# A minibinder against a bS18 alanine acetyltransferase

The starting design was a three-helix minibinder of 67 residues, lying with its first and third helices against the [ribosomal protein bS18]-alanine N-acetyltransferase of an unclassified Gemmatimonadota bacterium. All structures here were modelled, and all binding effects were computed from them rather than measured.

Target sequence: MSDDGHVTIRDATLADVDAIAAIERGTFSDPWSARSFRELVGRPDVVFEVAESPELPLGAIAGYAIVYLADADGDLANLATAAGTRRRGIGRLLLRHSLATARQRGAHLVFLEVRESNQAARALYESEGFTGVGRRARYYAHPVEDALILRKELV

Starting binder: NRAKKELKILAKAFKKLAKENGDDHKELQEEAEEVLENMDEKTEEEYEKEIEELDKAYDEFEEAIAQ

Computed backbone of the complex, before any changes:
């Protein structure tokens, strides 16, 4: 069901790191370095997946997702899509696939932080079963903003 | 705080890497451990600075083990 135009979700590899870092730089005012992403590739306690779309050049990716795993808990740390991606819903496909992978690997709960002002992301997460469980003051910078903490139980 | 999460990733990874290569280069291990012990109540700028310092320690470590 994730192949409207044959979008494929797969594990990230070292070959993806530069493309992931480029998406990161285009998405966030405080981007992580390529080295940080490289350190996550291949770790059994990290779900690190990318989306491929046939509409993109060979080797390009449409987005990525990262879920840290600790015992039965997961932390969805990153979910981003490439600017100018023609496919609507790639973020939702990445979210669903990465949560399914996290569940397969033993996670029963997943948490995330989201900017309070990011209504689109909040709506996506809520539509996918996340609910509010907390707030962290001044969690984000550039600009300073509170985070909402959302949680989903994986079934 | 994205910088806090990034610093935690690097510190945990580099601590493990240093231990896996023995005690030949304790500087990276000790810096990574200190970072992990003092993760709380920092500004974004402080986290970013510590990321830079940890990256420098990693570069020195990598140079040392590369022969």
């Amino acid at each position: 069901m994730s192949d409207d135009g044959h979008v494929t979700i797969r594990d990230a590899t070292l070959a993806d790191v530069d493309a992931i870092a480029a998406i990161e730089r285009g998405t966030f005012s405080d981007p992580w370095s390529a080295r940080s992403f490289r350190e996550l590739v291949g770790r059994p306690d990290v779900v690190f997946e990318v989306a491929e779309s046939p509409e993109l050049p060979l080797g390009a990716i449409a987005g990525y997702a990262i879920v840290y795993l600790a015992d039965a808990d997961g932390d969805l740390a990153n979910l981003a899509t490439a600017a100018g991606t023609r496919r609507r819903g790639i973020g939702r496909l990445l979210l669903r696939h990465s949560l399914a992978t996290a569940r397969q690997r033993g996670a029963h709960l997943v948490f995330l932080e989201v900017r309070e002002s990011n209504q689109a992301a909040r709506a996506l997460y809520e539509s996918e079963g996340f609910t509010g469980v907390g707030r962290r003051a001044r969690y984000y910078a550039h600009p300073v903003e509170d985070a909402l903490i959302l949680r989903k139980e994986l079934v | 705080n994205r910088a806090k999460k990034e610093l935690k990733i690097l510190a945990k990874a580099f601590k493990k890497l240093a231990k896996e290569n023995g005690d030949d280069h304790k500087e990276l291990q000790e810096e990574a451990e200190e970072v992990l012990e003092n993760m709380d109540e920092k500004t974004e700028e402080e986290y970013e600075k510590e990321i830079e310092e940890l990256d420098k320690a990693y570069d020195e470590f990598e140079e040392a083990i590369a022969q």

Helix 1 made most of the contact, running past the target's W32 with basic side chains reaching toward acidic ones. Helix 3 lay alongside and met the target's R35.

## Helix 1 and the surface around target W32

The first variant combined R2->I, L10->Y and A13->K. Binder R2 had formed salt bridges with target E24 and D30, lain against F28 and W32, and hydrogen-bonded to the D30 backbone. L10 had rested on target R35 and S36, and A13 on target E39. Once these edits were made, the predicted interaction was undermined. No reliable pose emerged, though losing the arginine's polar network was a plausible cost.

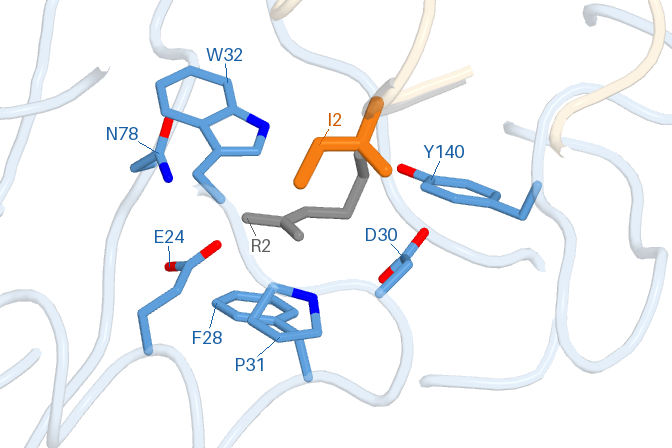
R2->I overlaid on the earlier pose near target E24, D30 and W32, with the old side chain gray, the new one orange and target residues blue. Here and below, any dashes link polar atoms that lie close in one sampled model; some don't hold up in repeat predictions, and the text doesn't count them.

Next came R2->F with I9->Q and D55->Y. Beyond the R2 network, this altered I9, which sat on target W32, L40 and Y68, and D55, which paired with target R35. Versus the running best, still the starting design, this variant was predicted to be much the weaker binder. Its placement was uncertain. Phenylalanine cannot form salt bridges, and glutamine is polar for such a greasy patch, so either could have hurt.

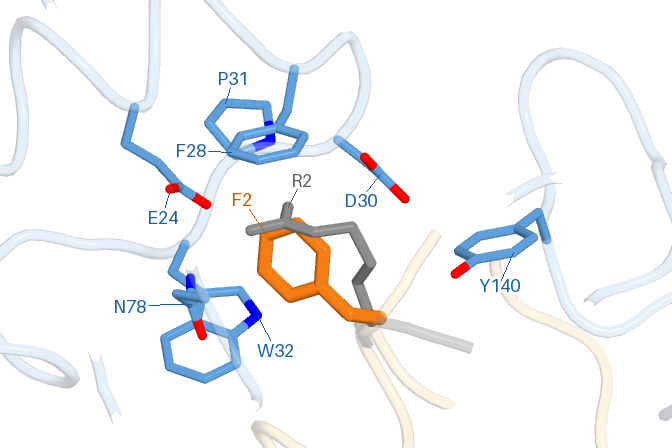
R2->F overlaid on the earlier pose, beside target E24, F28, D30 and W32.

N1->L and A13->H changed the binder's first residue, which touched target Y139 and made a backbone hydrogen bond to it, and the alanine facing target E39. Under these edits, computed affinity went down. The model did not settle on a pose, leaving the cause open.

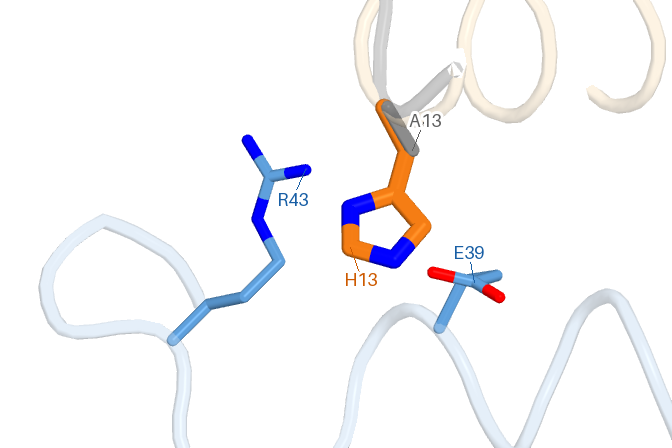
A13->H overlaid on the earlier pose, with target E39 and R43.

R2->M was paired with E6->N. The binder's E6 had lain on target W32 and hydrogen-bonded to S33 and S36. Against the target, the pair made for a far worse binder in the prediction, with no dependable geometry. Methionine keeps much of arginine's length without its charge, and asparagine may have been too short to reach the serines.

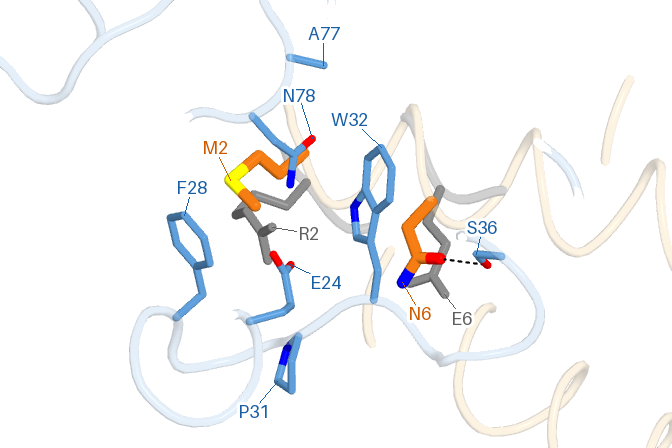
R2->M and E6->N among target E24, F28, W32 and S36.

R2->F returned with I9->E, replacing both the arginine by target E24 and the isoleucine on target W32, L40 and Y68. With both edits made, the modelled interaction was badly undermined. The pose was unresolved, but removing a cation from an acidic site and putting a carboxylate on a hydrophobic one were both likely penalties.

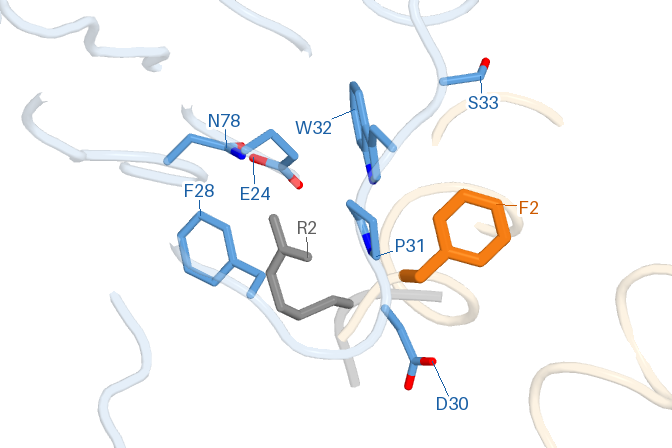
R2->F with target E24, F28, D30 and W32.

## The middle of helix 1 and the helix 3 flank

K5->Y and E44->F introduced aromatic rings. Binder K5 had bridged target D75 and E113, while E44 touched target A141 and sat near the like-charged D30. Versus the running best, this variant was expected to be the weaker binder. It could not be placed securely; any relief of repulsion at position 44 may have been outweighed by losing the lysine's salt bridges.

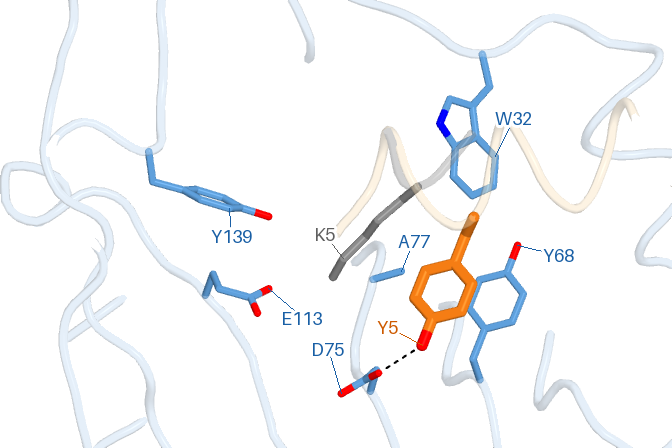
K5->Y near target W32, D75 and E113.

Another variant carried I9->L, K49->E and D55->F. I9 had occupied the target's hydrophobic patch, K49 had no lasting contact, and D55 had paired with target R35. Under these edits, predicted affinity went up sharply, and this became the running best. L9 kept target W32, L40 and Y68, and F55 lay against target R35 and E39. Binder K5 gained contact with target W32 and A77, and K12 with target Y68, although N1 let go of target Y139. Leucine may have seated the helix better, and an aromatic face can lie favorably along an arginine, but the contributions were not separated.

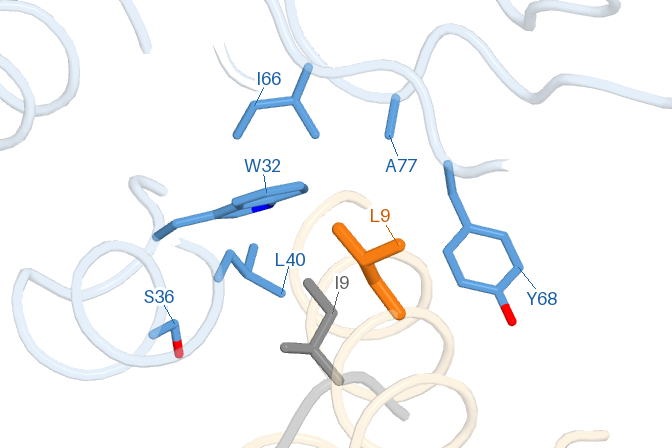
I9->L among target W32, L40, I66, Y68 and A77.

On that background, K5->W and F55->L replaced the lysine between target D75 and E113 and the new ring on target R35. They made for a far worse predicted binder. Without a trustworthy pose, lost charge pairing and a smaller surface at position 55 both remained candidate causes.

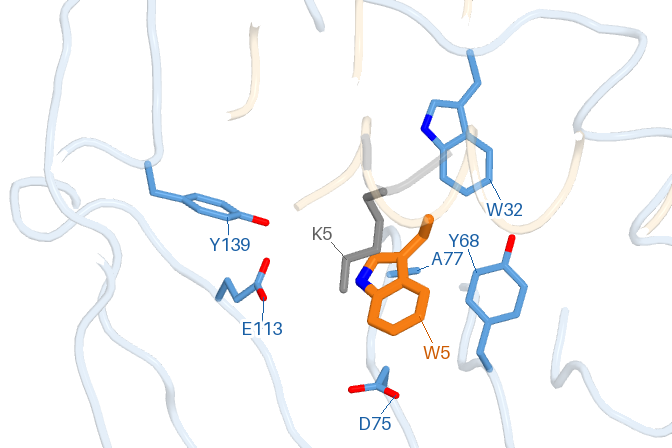
K5->W beside target W32, Y68, D75 and E113.

R2->Y and K5->E changed the binder's partners for target E24 and for target D75 and E113, respectively. Once they were made, the computed interaction was severely undermined. No clear pose resulted, but a glutamate facing two carboxylates would probably be repelled, and tyrosine could not supply the arginine's charge.

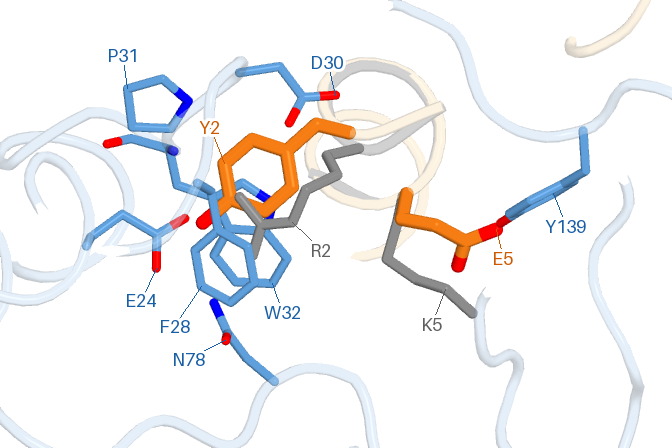
R2->Y and K5->E overlaid on the earlier pose, with target E24, D30, W32 and Y139.

## The rim of the interface

A3->K and K16->E altered an alanine with no steady contact and a lysine resting on target D45. Versus the running best, this variant was predicted to be the stronger binder, and both edits were kept. K3 hydrogen-bonded to the backbone of target P31, while E16 only grazed target R43. Binder N1 regained its hydrogen bond to target Y139, though a few contacts with target W32 and E39 lapsed. The added hydrogen bonds may have steadied the start of helix 1.

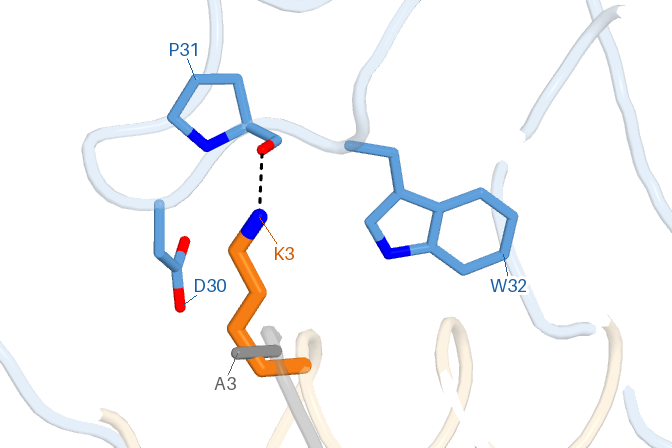
A3->K next to target D30, P31 and W32.

K8->M and Y58->M followed. K8 had no persistent partner, and Y58 only brushed target R35 and E39. Under these edits, modelled affinity went up, and both were carried forward. M8 just reached target D75, and M58 remained as peripheral as the tyrosine. Elsewhere, binder L9, L17 and F55 picked up target A77, R43 and S36, respectively, while R2 lost a salt bridge to target D30. The methionines' own contacts did not explain the gain.

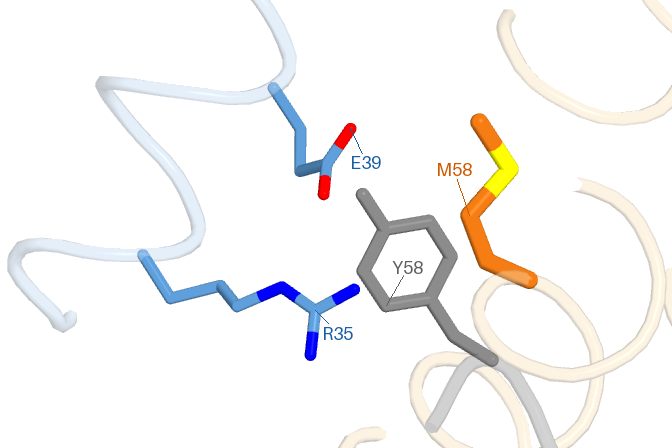
Y58->M with target R35 and E39.

## Helix 3 over target R35

E16->D shortened a side chain that skimmed target D45, and F55->Q replaced the ring lying on target R35 and S36. Together they made for a far worse binder by prediction. Yet D16 formed a salt bridge with target R43, and Q55 hydrogen-bonded to target S33 while still touching R35. Binder L9, F14 and L17 each lost some packing, suggesting that the new polar bonds were poor compensation for nonpolar contact.

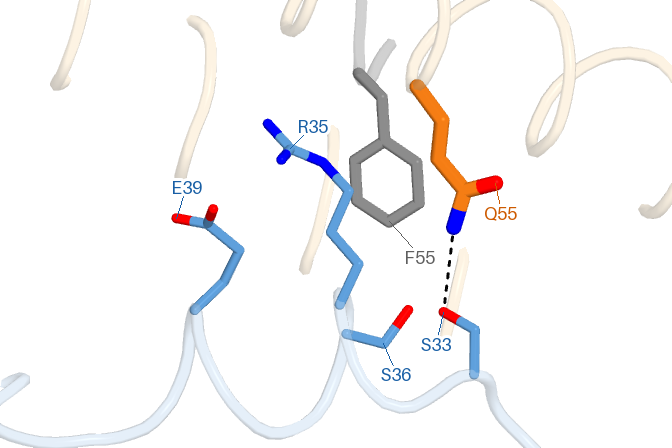
F55->Q among target S33, R35, S36 and E39.

K5->Y was then combined with F55->P. K5 had lain on target W32 and A77 while bridging D75 and E113, and F55 had covered target R35 and S36. Once these edits were made, the predicted interaction was greatly undermined. The binder shifted: Y5 made contact with target W32, Y68, D75 and A77 but had no salt bridges, P55 scarcely reached target R35, and L9 came off target W32. Proline may also have strained helix 3.

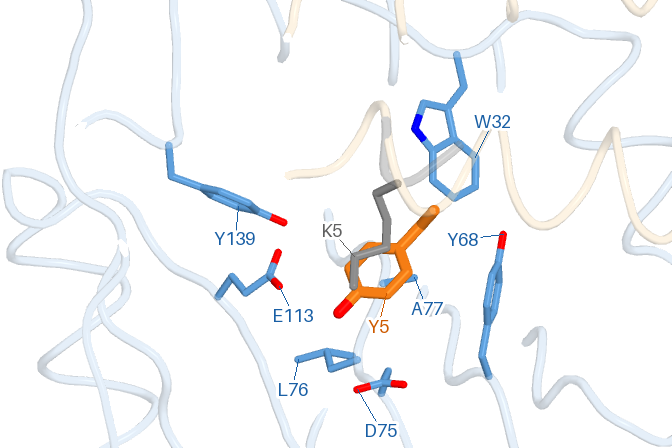
K5->Y with target W32, Y68, D75, A77 and E113.

## Outer surfaces and edges

E48->K and A66->S changed two helix 3 residues with no regular target contact. Versus the running best, this variant was predicted to be about as good a binder, and it was not adopted. Neither new side chain engaged the target, which probably explains why even a charge reversal was tolerated.

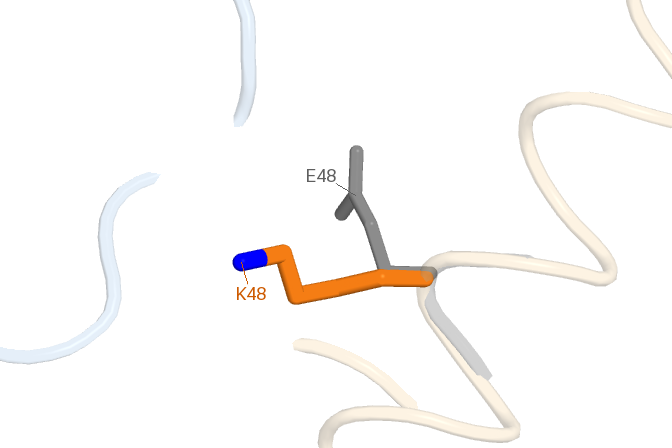
E48->K, with no target residue close enough to draw.

E16->K, E27->D and E44->Q came together. E16 had lightly touched target D45, E27 on helix 2 had no stable contact, and E44 hydrogen-bonded to target H142 while sitting near D30. Under these edits, computed affinity fell steeply. No convincing pose was found, so the contacts offered no explanation.

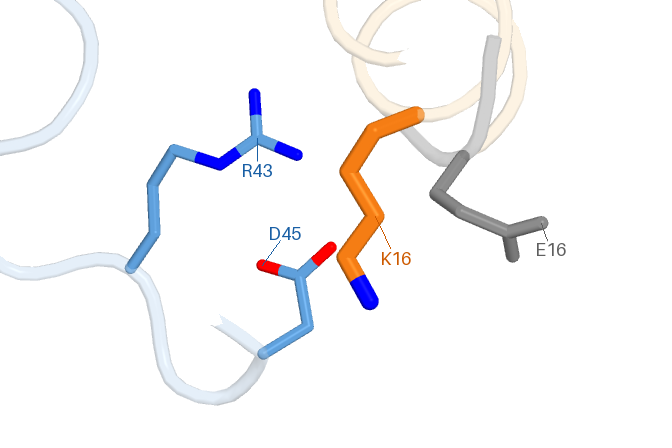
E16->K near target R43 and D45.

E16->K, at the edge by target D45, was also tried with D23->E, in a binder loop that made no steady contact. This made for an essentially unchanged predicted binder, and the running best stood. K16 only brushed target D45, E23 stayed clear, and binder L17 lost target R43. Position 16 thus seemed to accept either charge, which pointed to E27->D or E44->Q for the preceding drop, perhaps through a disturbed bond to target H142.

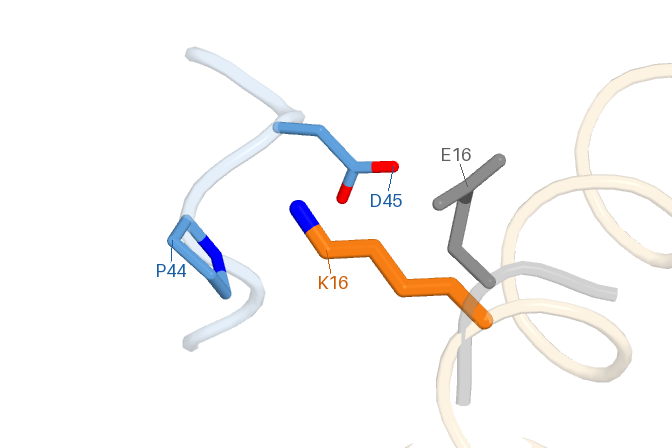
E16->K beside target P44 and D45.

N21->A and A66->S altered the ends of helices 1 and 3, where neither residue had a consistent target partner. Once they were made, the modelled interaction was preserved much as in the running best, and neither was kept. Both positions stayed out of the interface. Binder E44 gained packing against target H142 and L17 left target R43, apparently with little net effect.

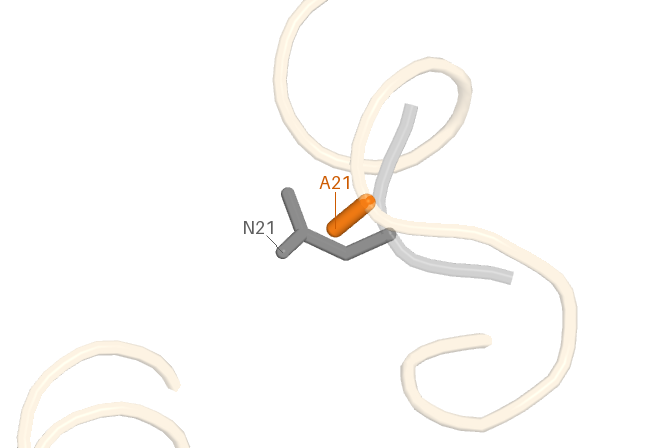
N21->A, with no target residue within drawing distance.

## The hydrophobic patch and target R35

L9->I and F55->D restored two starting residues, replacing the leucine on target W32, Y68 and A77 and the ring on target R35 and S36. Versus the running best, this variant was expected to be by far the weaker binder. I9 touched target W32 and L40, and D55 recovered its salt bridge to target R35, but binder K5 lost its packing against target D75 and A77. Since E49 was still present, the earlier large gain probably came from L9, F55 or both.

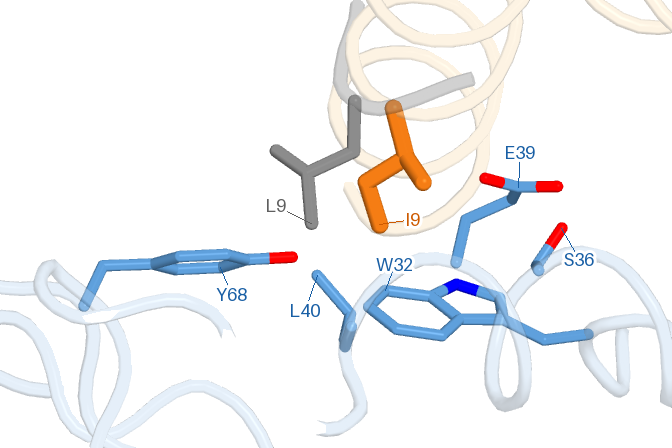
L9->I with the old binder overlaid on the new pose, near target W32, L40 and Y68.

## The whole interface

The overall best design carried A3->K, K8->M, I9->L, K16->E, K49->E, D55->F and Y58->M. It was predicted to bind far better than the start, and its interface was modelled with confidence.

Final binder: NRKKKELMLLAKAFKELAKENGDDHKELQEEAEEVLENMDEKTEEEYEEEIEELFKAMDEFEEAIAQ

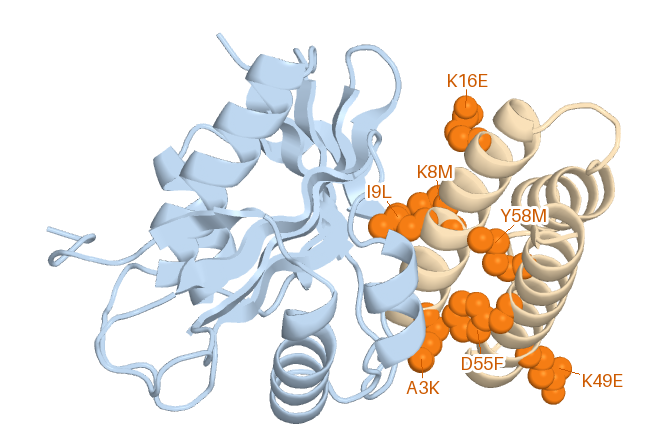
The final complex, with the target pale blue, the binder pale orange and side chains that differ from the start as orange spheres.

The predictions favored a first helix with basic residues beside a hydrophobic contact. That meant arginine at binder position 2 for target E24, N78 and the D30 backbone, lysine at 5 for target D75 and E113, glutamate at 6 for target S33 and S36, and leucine at 9 on target W32, Y68 and A77. Lysine at 3 added a hydrogen bond to the backbone of target P31. On helix 3, they favored phenylalanine at 55 across target R35 and S36, with binder D59 supplying the salt bridge to that arginine and E44 reaching target H142.

Because edits always came in groups, these assignments remain inferences. On that evidence, the things to avoid were neutral replacements for the binder's R2, aromatic or acidic residues at 5, polar residues at 9, and giving up the ring at 55, even for a new hydrogen bond or salt bridge.